# A nanobody against ScmD, one side chain at a time

The starting design is a nanobody (VHH) that lays its CDR3 across a strand and two helices of ScmD, a SynChlorMet cassette protein from Methanomicrobiaceae, while its framework leans on a neighboring patch. All structures and binding effects described here are computed, and none has been measured.

Target: MTNADIKPVQNPQIIFREEFDDWAILFDPDTGEAYGLNPTGAWVWKLLDGKNSIEEICESIRGAFSDVPAGSPAEITTFIDELVEKGFAGQDVTPHGTG

Starting nanobody: EVQLVESGGGLVQAGGSLRLFCAASGFTVVDDDLAWLRQAPGKRREWVALIYPDGSIYYADSVKDRFTISRDNAKNTVSLQMNSLKPEDTAIYFCARPISRFMFLWGQGTQVTVSS

Structure prediction before any mutation:
């Protein structure tokens, strides 16, 4: 259950490779799983630093992608929940800005 | 475990045709969105075609009327028929399953090279 006060954080073992076309790849070297991210997804991933709430992530994307749909808070929440389910991110209910 | 395996790539003369196939395992193609993406040398990755469970289809403007995406539920595959090929269609083509608005599962890709 996602809480609006949750500040998601990347699993540090996941490899992120941003392409020059702003698309990106997430890769788990332990499982061999790889997933593609479009440019908006790559931006969300970069904000999973344990310091940004879902609402703050949504605000950041709207500022960065004003001419392109950034996705709704519900869509961003769904994406983060998928990352957590796959072990690519975690949820932190307390602010810990250091990892 | 979900897997997508592309095949059917190769060298073809401009004006020719080629059909790509994507074999899916771990899920059924009838129940999910499926897409083709491509990346040409030095170019941005772009979506090419998308097919939804209800049969709705979208194509990028650059391939509209030349490419056809279709689904074979019996073989659990999706295919891309590419007609009137141009050198600018040269790219690695990826079969993709959208997981969310932002994230996709991709196969390893298949190379298509269109010679003049």
């Amino acid at each position: 259950m996602t809480n609006a006060d949750i500040k998601p954080v990347q699993n540090p073992q996941i490899i992120f490779r941003e392409e020059f076309d702003d698309w990106a790849i997430l890769f788990d070297p332990d499982t061999g799983e790889a997933y593609g991210l479009n440019p908006t997804g790559a931006w969300v991933w970069k904000l999973l630093d344990g310091k940004n709430s879902i609402e703050e992530i949504c605000e950041s994307i709207r500022g960065a992608f004003s001419d392109v749909p950034a996705g709704s808070p519900a869509e961003i929440t769904t994406f983060i929940d998928e990352l957590v389910e796959k072990g690519f991110a975690g949820q932190d209910v307390t602010p810990h800005g250091t990892g | 475990e979900v897997q997508l395996v592309e095949s059917g790539g190769g060298l073809v003369q401009a004006g020719g045709s080629l059909r790509l196939f994507c074999a899916a395992s771990g899920f059924t193609v009838v129940d999910d969105d499926l897409a083709w993406l491509r990346q040409a040398p030095g170019k941005r990755r772009e979506w090419v075609a998308l097919i939804y469970p209800d049969g709705s289809i979208y194509y990028a403007d650059s391939v509209k009327d030349r490419f056809t995406i279709s689904r074979d539920n019996a073989k659990n595959t999706v295919s891309l028929q590419m007609n009137s090929l141009k050198p600018e269609d040269t790219a690695i083509y990826f079969c993709a399953r959208p997981i969310s608005r932002f994230m996709f599962l991709w196969g390893q890709g298949t190379q298509v090279t269109v010679s003049s």

Numbering runs sequentially along each chain, with no antibody scheme. In CDR3, Phe102 and Met103 reach toward the target's helices around Phe79, and Arg101 pairs with the target's Glu75. The loop's backbone also hydrogen bonds to target residues Gly36 and Asn38. From the framework, Gln39, Arg44 and Arg45 gather around the target's Asp21, while Leu37, Arg45 and Trp106 touch its Trp23. Each trial modifies the best design so far, called the parent.

## CDR3 across the strand and helices

Trial 1 makes I99L/F102L/F104V. In the parent, Ile99 touches the target's Tyr35 and Glu82, Phe102 sits against its Thr40, Gly41, Glu75, Ile76 and Phe79, and Phe104 rests on its Trp23 and Asn38. The variant is expected to be a weaker binder. It cannot be placed reliably, so its contacts are unknown. All the new side chains are hydrophobic, which suggests that size and shape matter too.

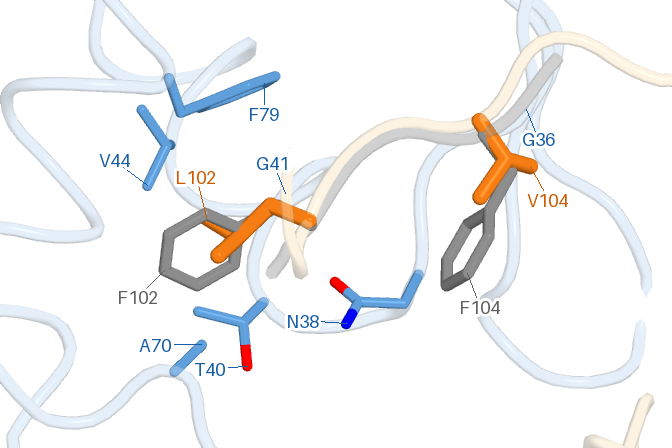
F102L and F104V near target residues Gly36, Asn38, Thr40 and Phe79, with old side chains in gray, new ones in orange and the target's residues in blue. These views use one predicted model apiece and draw its polar contacts as dashes; the text follows the consensus of the predictions, so the two can differ.

Trial 2, R101Y/F102Y/F104S, replaces both phenylalanines and the arginine that touches the target's Pro69, Gly71 and Glu75. A weaker binder is expected, and the model settles on no clear orientation. Tyrosine cannot reproduce the salt bridge and serine offers little surface to the target's Trp23, so either loss could contribute.

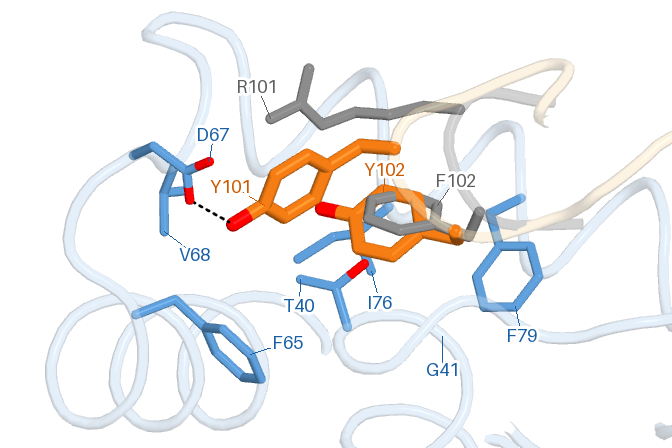
F102Y and R101Y, with target residues including Thr40, Phe65, Ile76 and Phe79.

In trial 3, S100V/M103E/F104Y, the old Ser100 only grazes the target's Phe79, and Phe104 lies on its Trp23. Met103 is surrounded by the target's Tyr35, Leu37, Phe79, Leu83 and Lys86. This design is expected to be a much weaker binder and has no dependable placement. Putting a carboxylate in methionine's largely hydrophobic site is a plausible cost, though the trial does not isolate it.

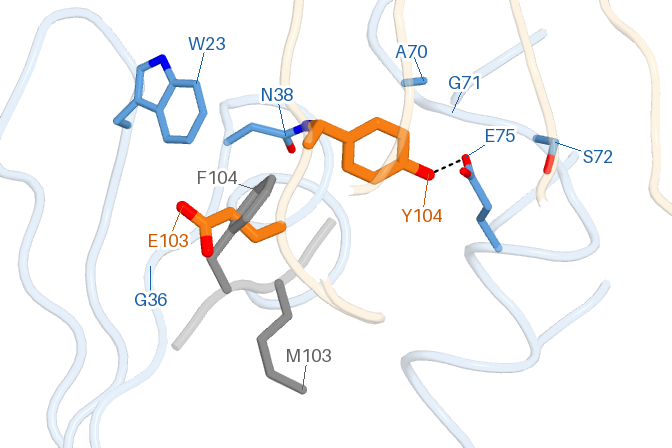
M103E and F104Y, shown with the target's Trp23, Gly36, Asn38 and Glu75.

Trial 4, I99L/F102L/M103F, changes the residue on the target's Tyr35 and Glu82 along with the pair that shares its Phe79. The expectation is a weaker binder, with an uncertain pose. Apparently a ring at position 103 does not make up for removing one at 102, at least in this combination.

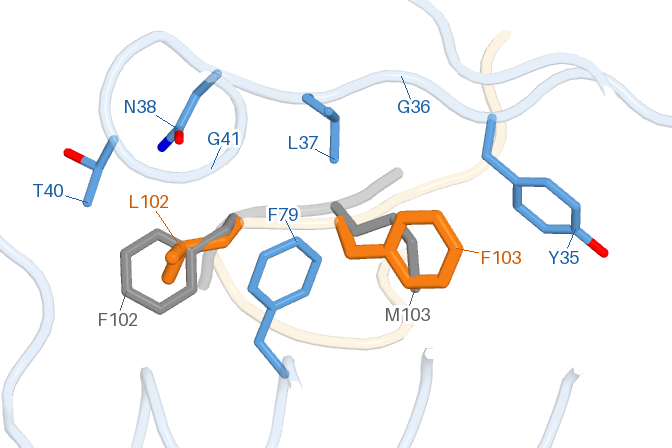
F102L and M103F beside target residues Tyr35, Leu37, Asn38 and Phe79.

Trial 5 introduces R101K/F102G/F104I, at positions that meet the target's Glu75, Phe79 and Trp23, respectively. It too is expected to be a weaker binder, and its contacts cannot be assigned. Lysine keeps the charge, but glycine leaves nothing to pack against the helices and may loosen the loop.

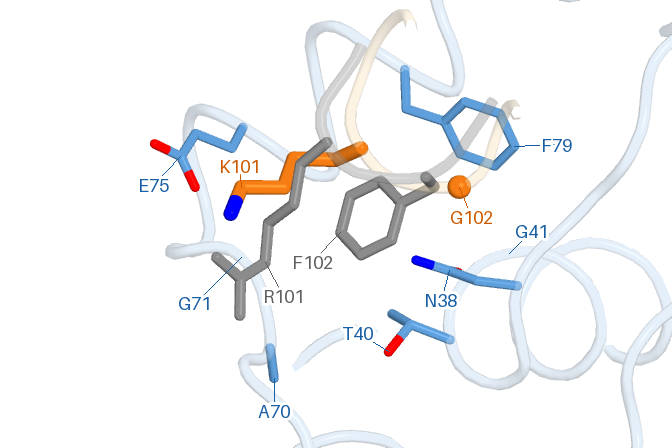
F102G and R101K, with the target's Asn38, Thr40, Glu75 and Phe79.

Trial 6, I99A/R101L/F104S, keeps Phe102 and changes side chains that touch the target's Tyr35, Glu75 and Trp23. The result is expected to be a much weaker binder, and no trustworthy complex emerges. Phe102 seems unable to hold the interface when the salt bridge and much of the flanking hydrophobic surface go together.

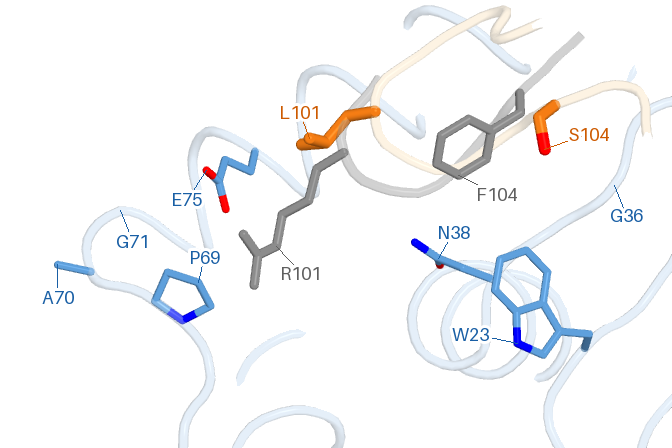
R101L and F104S among target residues Trp23, Asn38, Pro69 and Glu75.

Trial 7 makes R101W/F102E/M103T, across the stretch that faces the target helix bearing Glu75, Phe79 and Leu83. Here again a much weaker binder is expected. The pose is unresolved, but the chemistry suggests a reason: the target's Glu75 loses its positive partner and would gain an acidic neighbor.

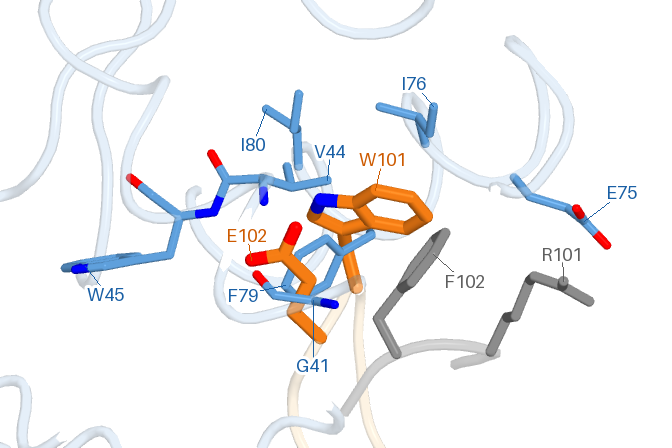
F102E and R101W laid onto the parent's pose, near the target's Trp45, Glu75, Ile76 and Phe79.

## The loop around the target's Phe79

Trial 8 is F102I alone, replacing the ring that lies between the target's Thr40 and Gly41 on one helix and Ile76 and Phe79 on the other. The variant is expected to be a weaker binder, with no well-defined pose. This time the effect belongs to a single substitution. Isoleucine is shorter and branches close to the backbone, so it probably fills this site less well than a flat ring.

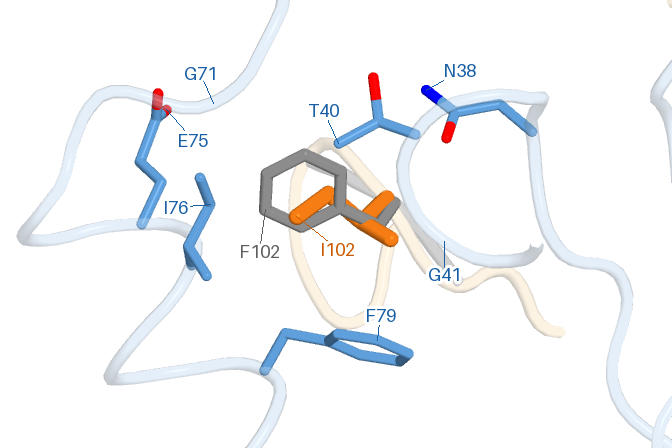
F102I with target residues Thr40, Gly41, Ile76 and Phe79.

Trial 9 is S100V alone, at the serine that just brushes the target's Phe79. It is expected to be a stronger binder and becomes the parent. Val100 rests against the target's Phe79 and Glu82, probably covering helix surface that serine leaves open. Elsewhere, the binder's Arg45 gains a salt bridge to Asp21 and its Phe102 gains packing against Asn38, while Arg101 loses its backbone hydrogen bond to that asparagine. S100V is also part of trial 3, so the loss there probably comes from M103E, F104Y or both.

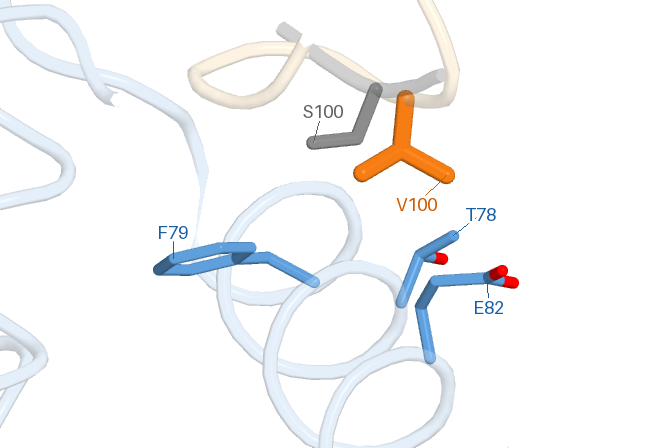
S100V beside the target's Thr78, Phe79 and Glu82.

Trial 10 applies V100I/F102I/F104W to this new parent. Val100 and Phe102 share the target's Phe79, while Phe104 touches its Trp23 and the run from Gly36 to Asn38. A much weaker binder is expected, and the model cannot seat it with confidence. F102I is already unfavorable alone, and the larger side chains on either side may add crowding.

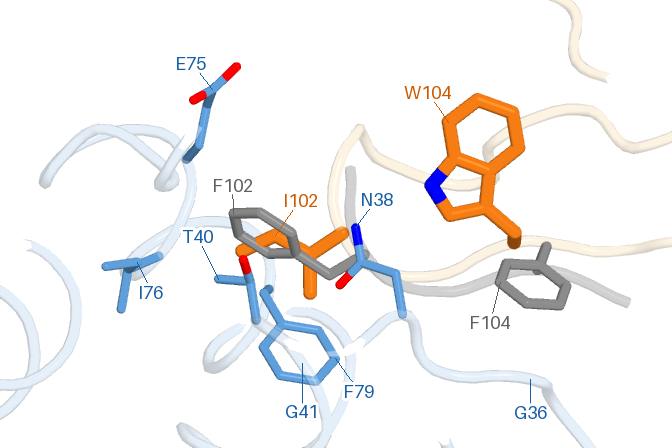
F102I and F104W, with target residues Gly36, Asn38, Ile76 and Phe79.

Trial 11, R101E/F102A/M103Y, alters the partner of the target's Glu75, the ring by its Ile76 and the methionine by its Leu37 and Leu83. This is expected to be a much weaker binder. With no reliable structure, the likely costs are repulsion from the target's Glu75 and the space alanine leaves empty, perhaps compounded by a rigid tyrosine.

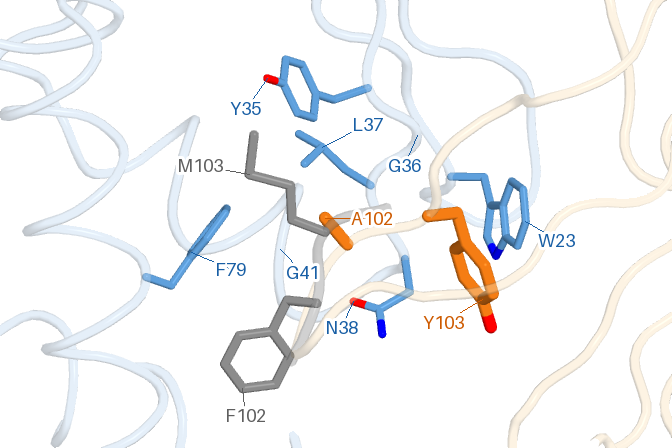
F102A and M103Y near the target's Tyr35, Leu37, Gly41 and Phe79.

In trial 12, I99W/F102V/M103W, the outgoing Ile99 and Met103 both touch the target's Tyr35, and Phe102 lies against its helices. The design is expected to be a much weaker binder, and its position on the target is uncertain. The tryptophans may be too bulky to share that surface, while valine probably underfills the phenylalanine site.

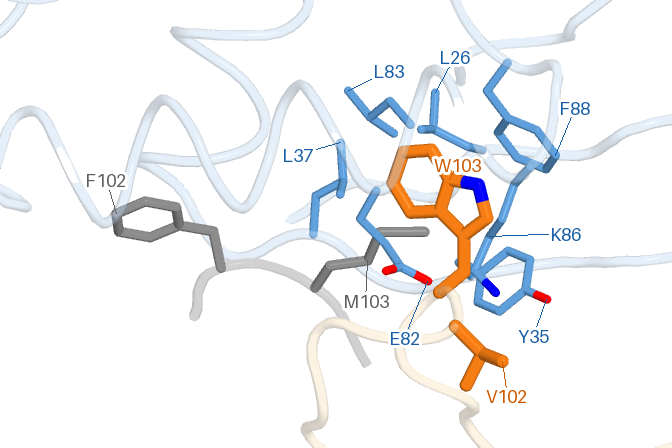
F102V and M103W overlaid on the parent's pose, with target residues Tyr35, Leu37, Leu83 and Phe88.

Trial 13 makes I99F/F102P/F104Y. Ile99 lies on the target's Tyr35 and Glu82, and Phe102 and Phe104 form main-chain hydrogen bonds with its Asn38 and Gly36. Once more a much weaker binder is expected, without a credible pose. Proline lacks a backbone NH and restricts the chain, so it could disturb that pairing as well as remove the aromatic contact.

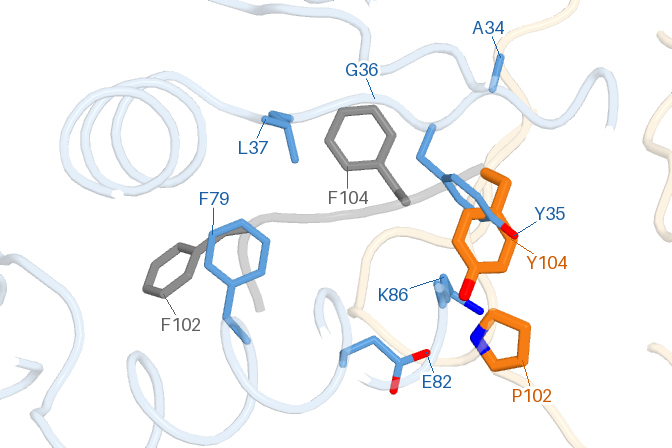
F102P and F104Y placed on the parent's pose, alongside the target's Tyr35, Gly36, Leu37 and Phe79.

Trial 14, V100T/F102R/F104M, changes two neighbors of the target's Phe79 and the ring on its Trp23. It is expected to be a weaker binder, though here the model does give a usable pose. Thr100 keeps valine's contacts, and Met104 still touches the target's Trp23 and bonds to its Gly36. Arg102 retains the backbone bond to the target's Asn38, hydrogen bonds to its Thr40 and forms a salt bridge with its Glu75. The binder's Arg101 loses that bridge while regaining its backbone bond to Asn38. The charge pair has simply changed hands, and the new polar contacts probably do not repay the lost aromatic packing.

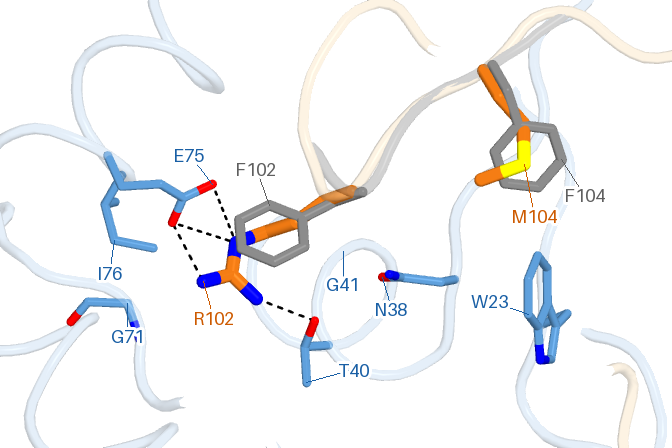
F102R and F104M with target residues Trp23, Asn38, Thr40 and Glu75.

## CDR1, CDR2 and the start of CDR3

Trial 15 is Y58D, at a CDR2 tyrosine with no persistent target contact. The variant is expected to be about as strong a binder as the parent and is not carried forward. Asp58 also stays clear of the target. The framework's Trp47 loses a contact with the target's Trp23, apparently at little cost.

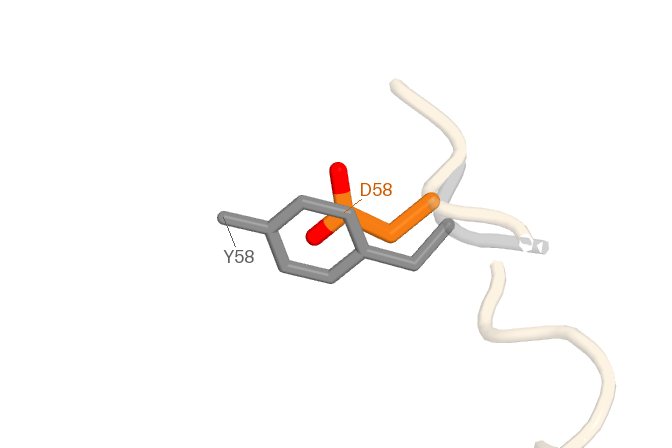
Y58D, with no target residue near enough to be drawn.

Trial 16 combines L34M/I99L/V100T. Leu34 in CDR1 has no regular contact with the target, Ile99 touches its Tyr35 and Glu82, and Val100 its Phe79 and Glu82. The combination is expected to be a stronger binder and becomes the parent. Met34 remains off the interface, Leu99 keeps only the target's Tyr35, and Thr100 meets its Thr78, Phe79 and Glu82. The binder's Arg101 recovers the backbone bond to Asn38, while Phe102 stops packing against that residue. Threonine has valine's branched shape with a hydroxyl, which may suit this partly polar surface, but no single substitution can take the credit.

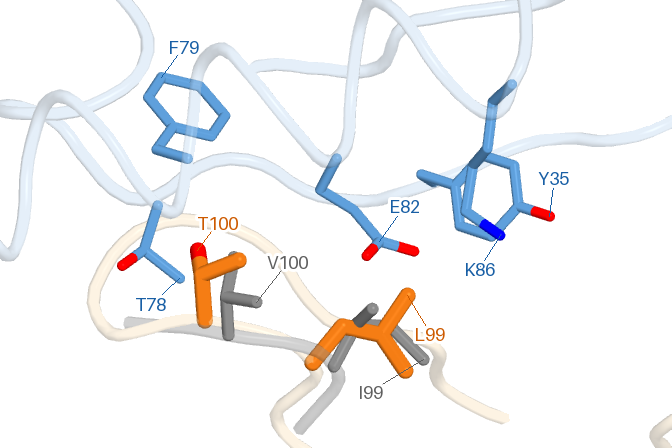
V100T and I99L beside the target's Tyr35, Thr78, Phe79 and Glu82.

Trial 17, V30S/P53R/P98L, changes one residue in each CDR, none in steady contact with the target. A stronger binder is expected, and all three substitutions pass into the parent. The new side chains do not consistently touch the target either, although the binder's Phe102 packs against Asn38 again. The contacts do not really explain the gain. Replacing the prolines might let the loops settle differently, but that is conjecture.

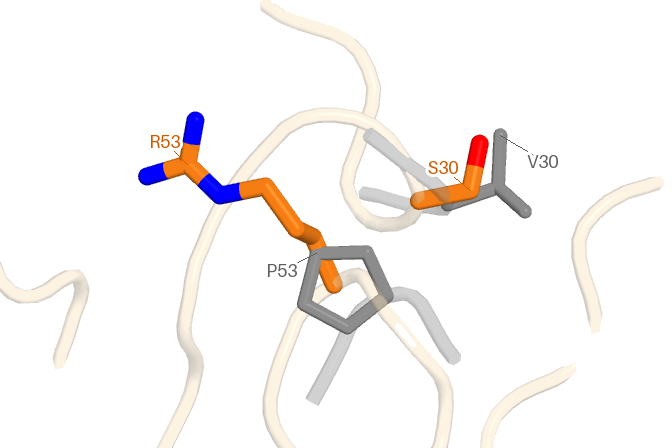
V30S and P53R, with no target residue close enough to appear.

## The center of CDR3

Trial 18 makes T100A/R101S/F102G. In this parent, Thr100 touches the target's Phe79 and Glu82, Arg101 pairs with its Glu75, and Phe102 lies against Asn38 and both helices. The variant is expected to be a much weaker binder and cannot be positioned with any certainty. Shortening all three side chains probably removes much of the surface that meets the helices.

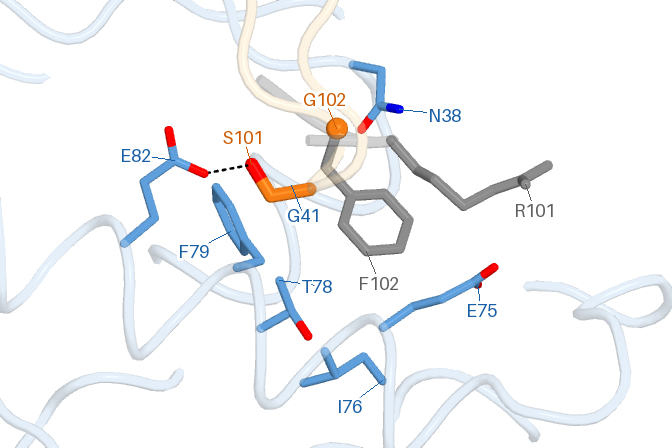
F102G and R101S near target residues Asn38, Glu75, Ile76 and Phe79.

Trial 19, R101P/F102W/F104K, replaces the same arginine and ring, together with the phenylalanine on the target's Trp23, Gly36 and Leu37. It is also expected to be a much weaker binder, with no convincing pose. Proline removes the charge and constrains the backbone, tryptophan may be too large, and lysine brings charge to an aromatic contact. These possible costs cannot be separated.

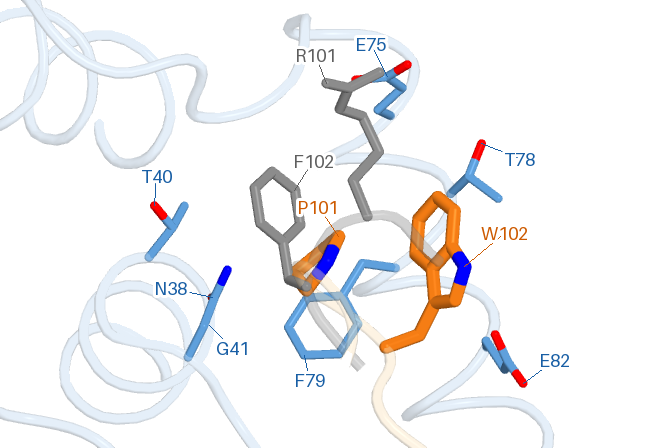
F102W and R101P with the target's Asn38, Thr40, Glu75 and Phe79.

## The interface as a whole

The best design is the one from trial 17, which carries V30S/L34M/P53R/P98L/I99L/S100T relative to the start. It is expected to be a much stronger binder than the starting nanobody, and its interface is predicted with moderate confidence.

Final nanobody: EVQLVESGGGLVQAGGSLRLFCAASGFTVSDDDMAWLRQAPGKRREWVALIYRDGSIYYADSVKDRFTISRDNAKNTVSLQMNSLKPEDTAIYFCARLLTRFMFLWGQGTQVTVSS

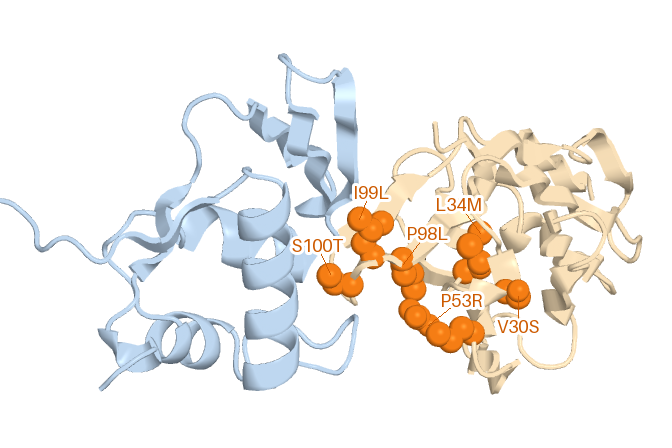
The final complex, with the target in pale blue, the binder in pale orange and the side chains that differ from the start as orange spheres.

The predictions favor a binder that keeps Arg101, Phe102, Met103 and Phe104. That means a positive charge for the target's Glu75, a flat hydrophobic ring between its helices, a flexible nonpolar chain among its Leu37, Phe79 and Leu83, and another ring on its Trp23. The loop's backbone should stay free to pair with the target's Gly36 and Asn38. Of these positions only 102 is changed alone, so the case for the others rests on combined substitutions and modelled contacts.

Beside this core, the predictions favor a small branched residue, valine or threonine, at position 100, and accept leucine or isoleucine at 99 against the target's Tyr35. The framework contacts, never substituted here, complete the site: Gln39, Arg44 and Arg45 meet the target's acidic patch of Glu19, Asp21 and Asp22, while Trp47 and Trp106 lie on its Trp23 and Tyr35. Changes outside the contact surface can also improve predicted binding. What the predictions disfavor are combinations that strip the core of its rings, add acidic residues or proline to it, or crowd it with larger aromatics.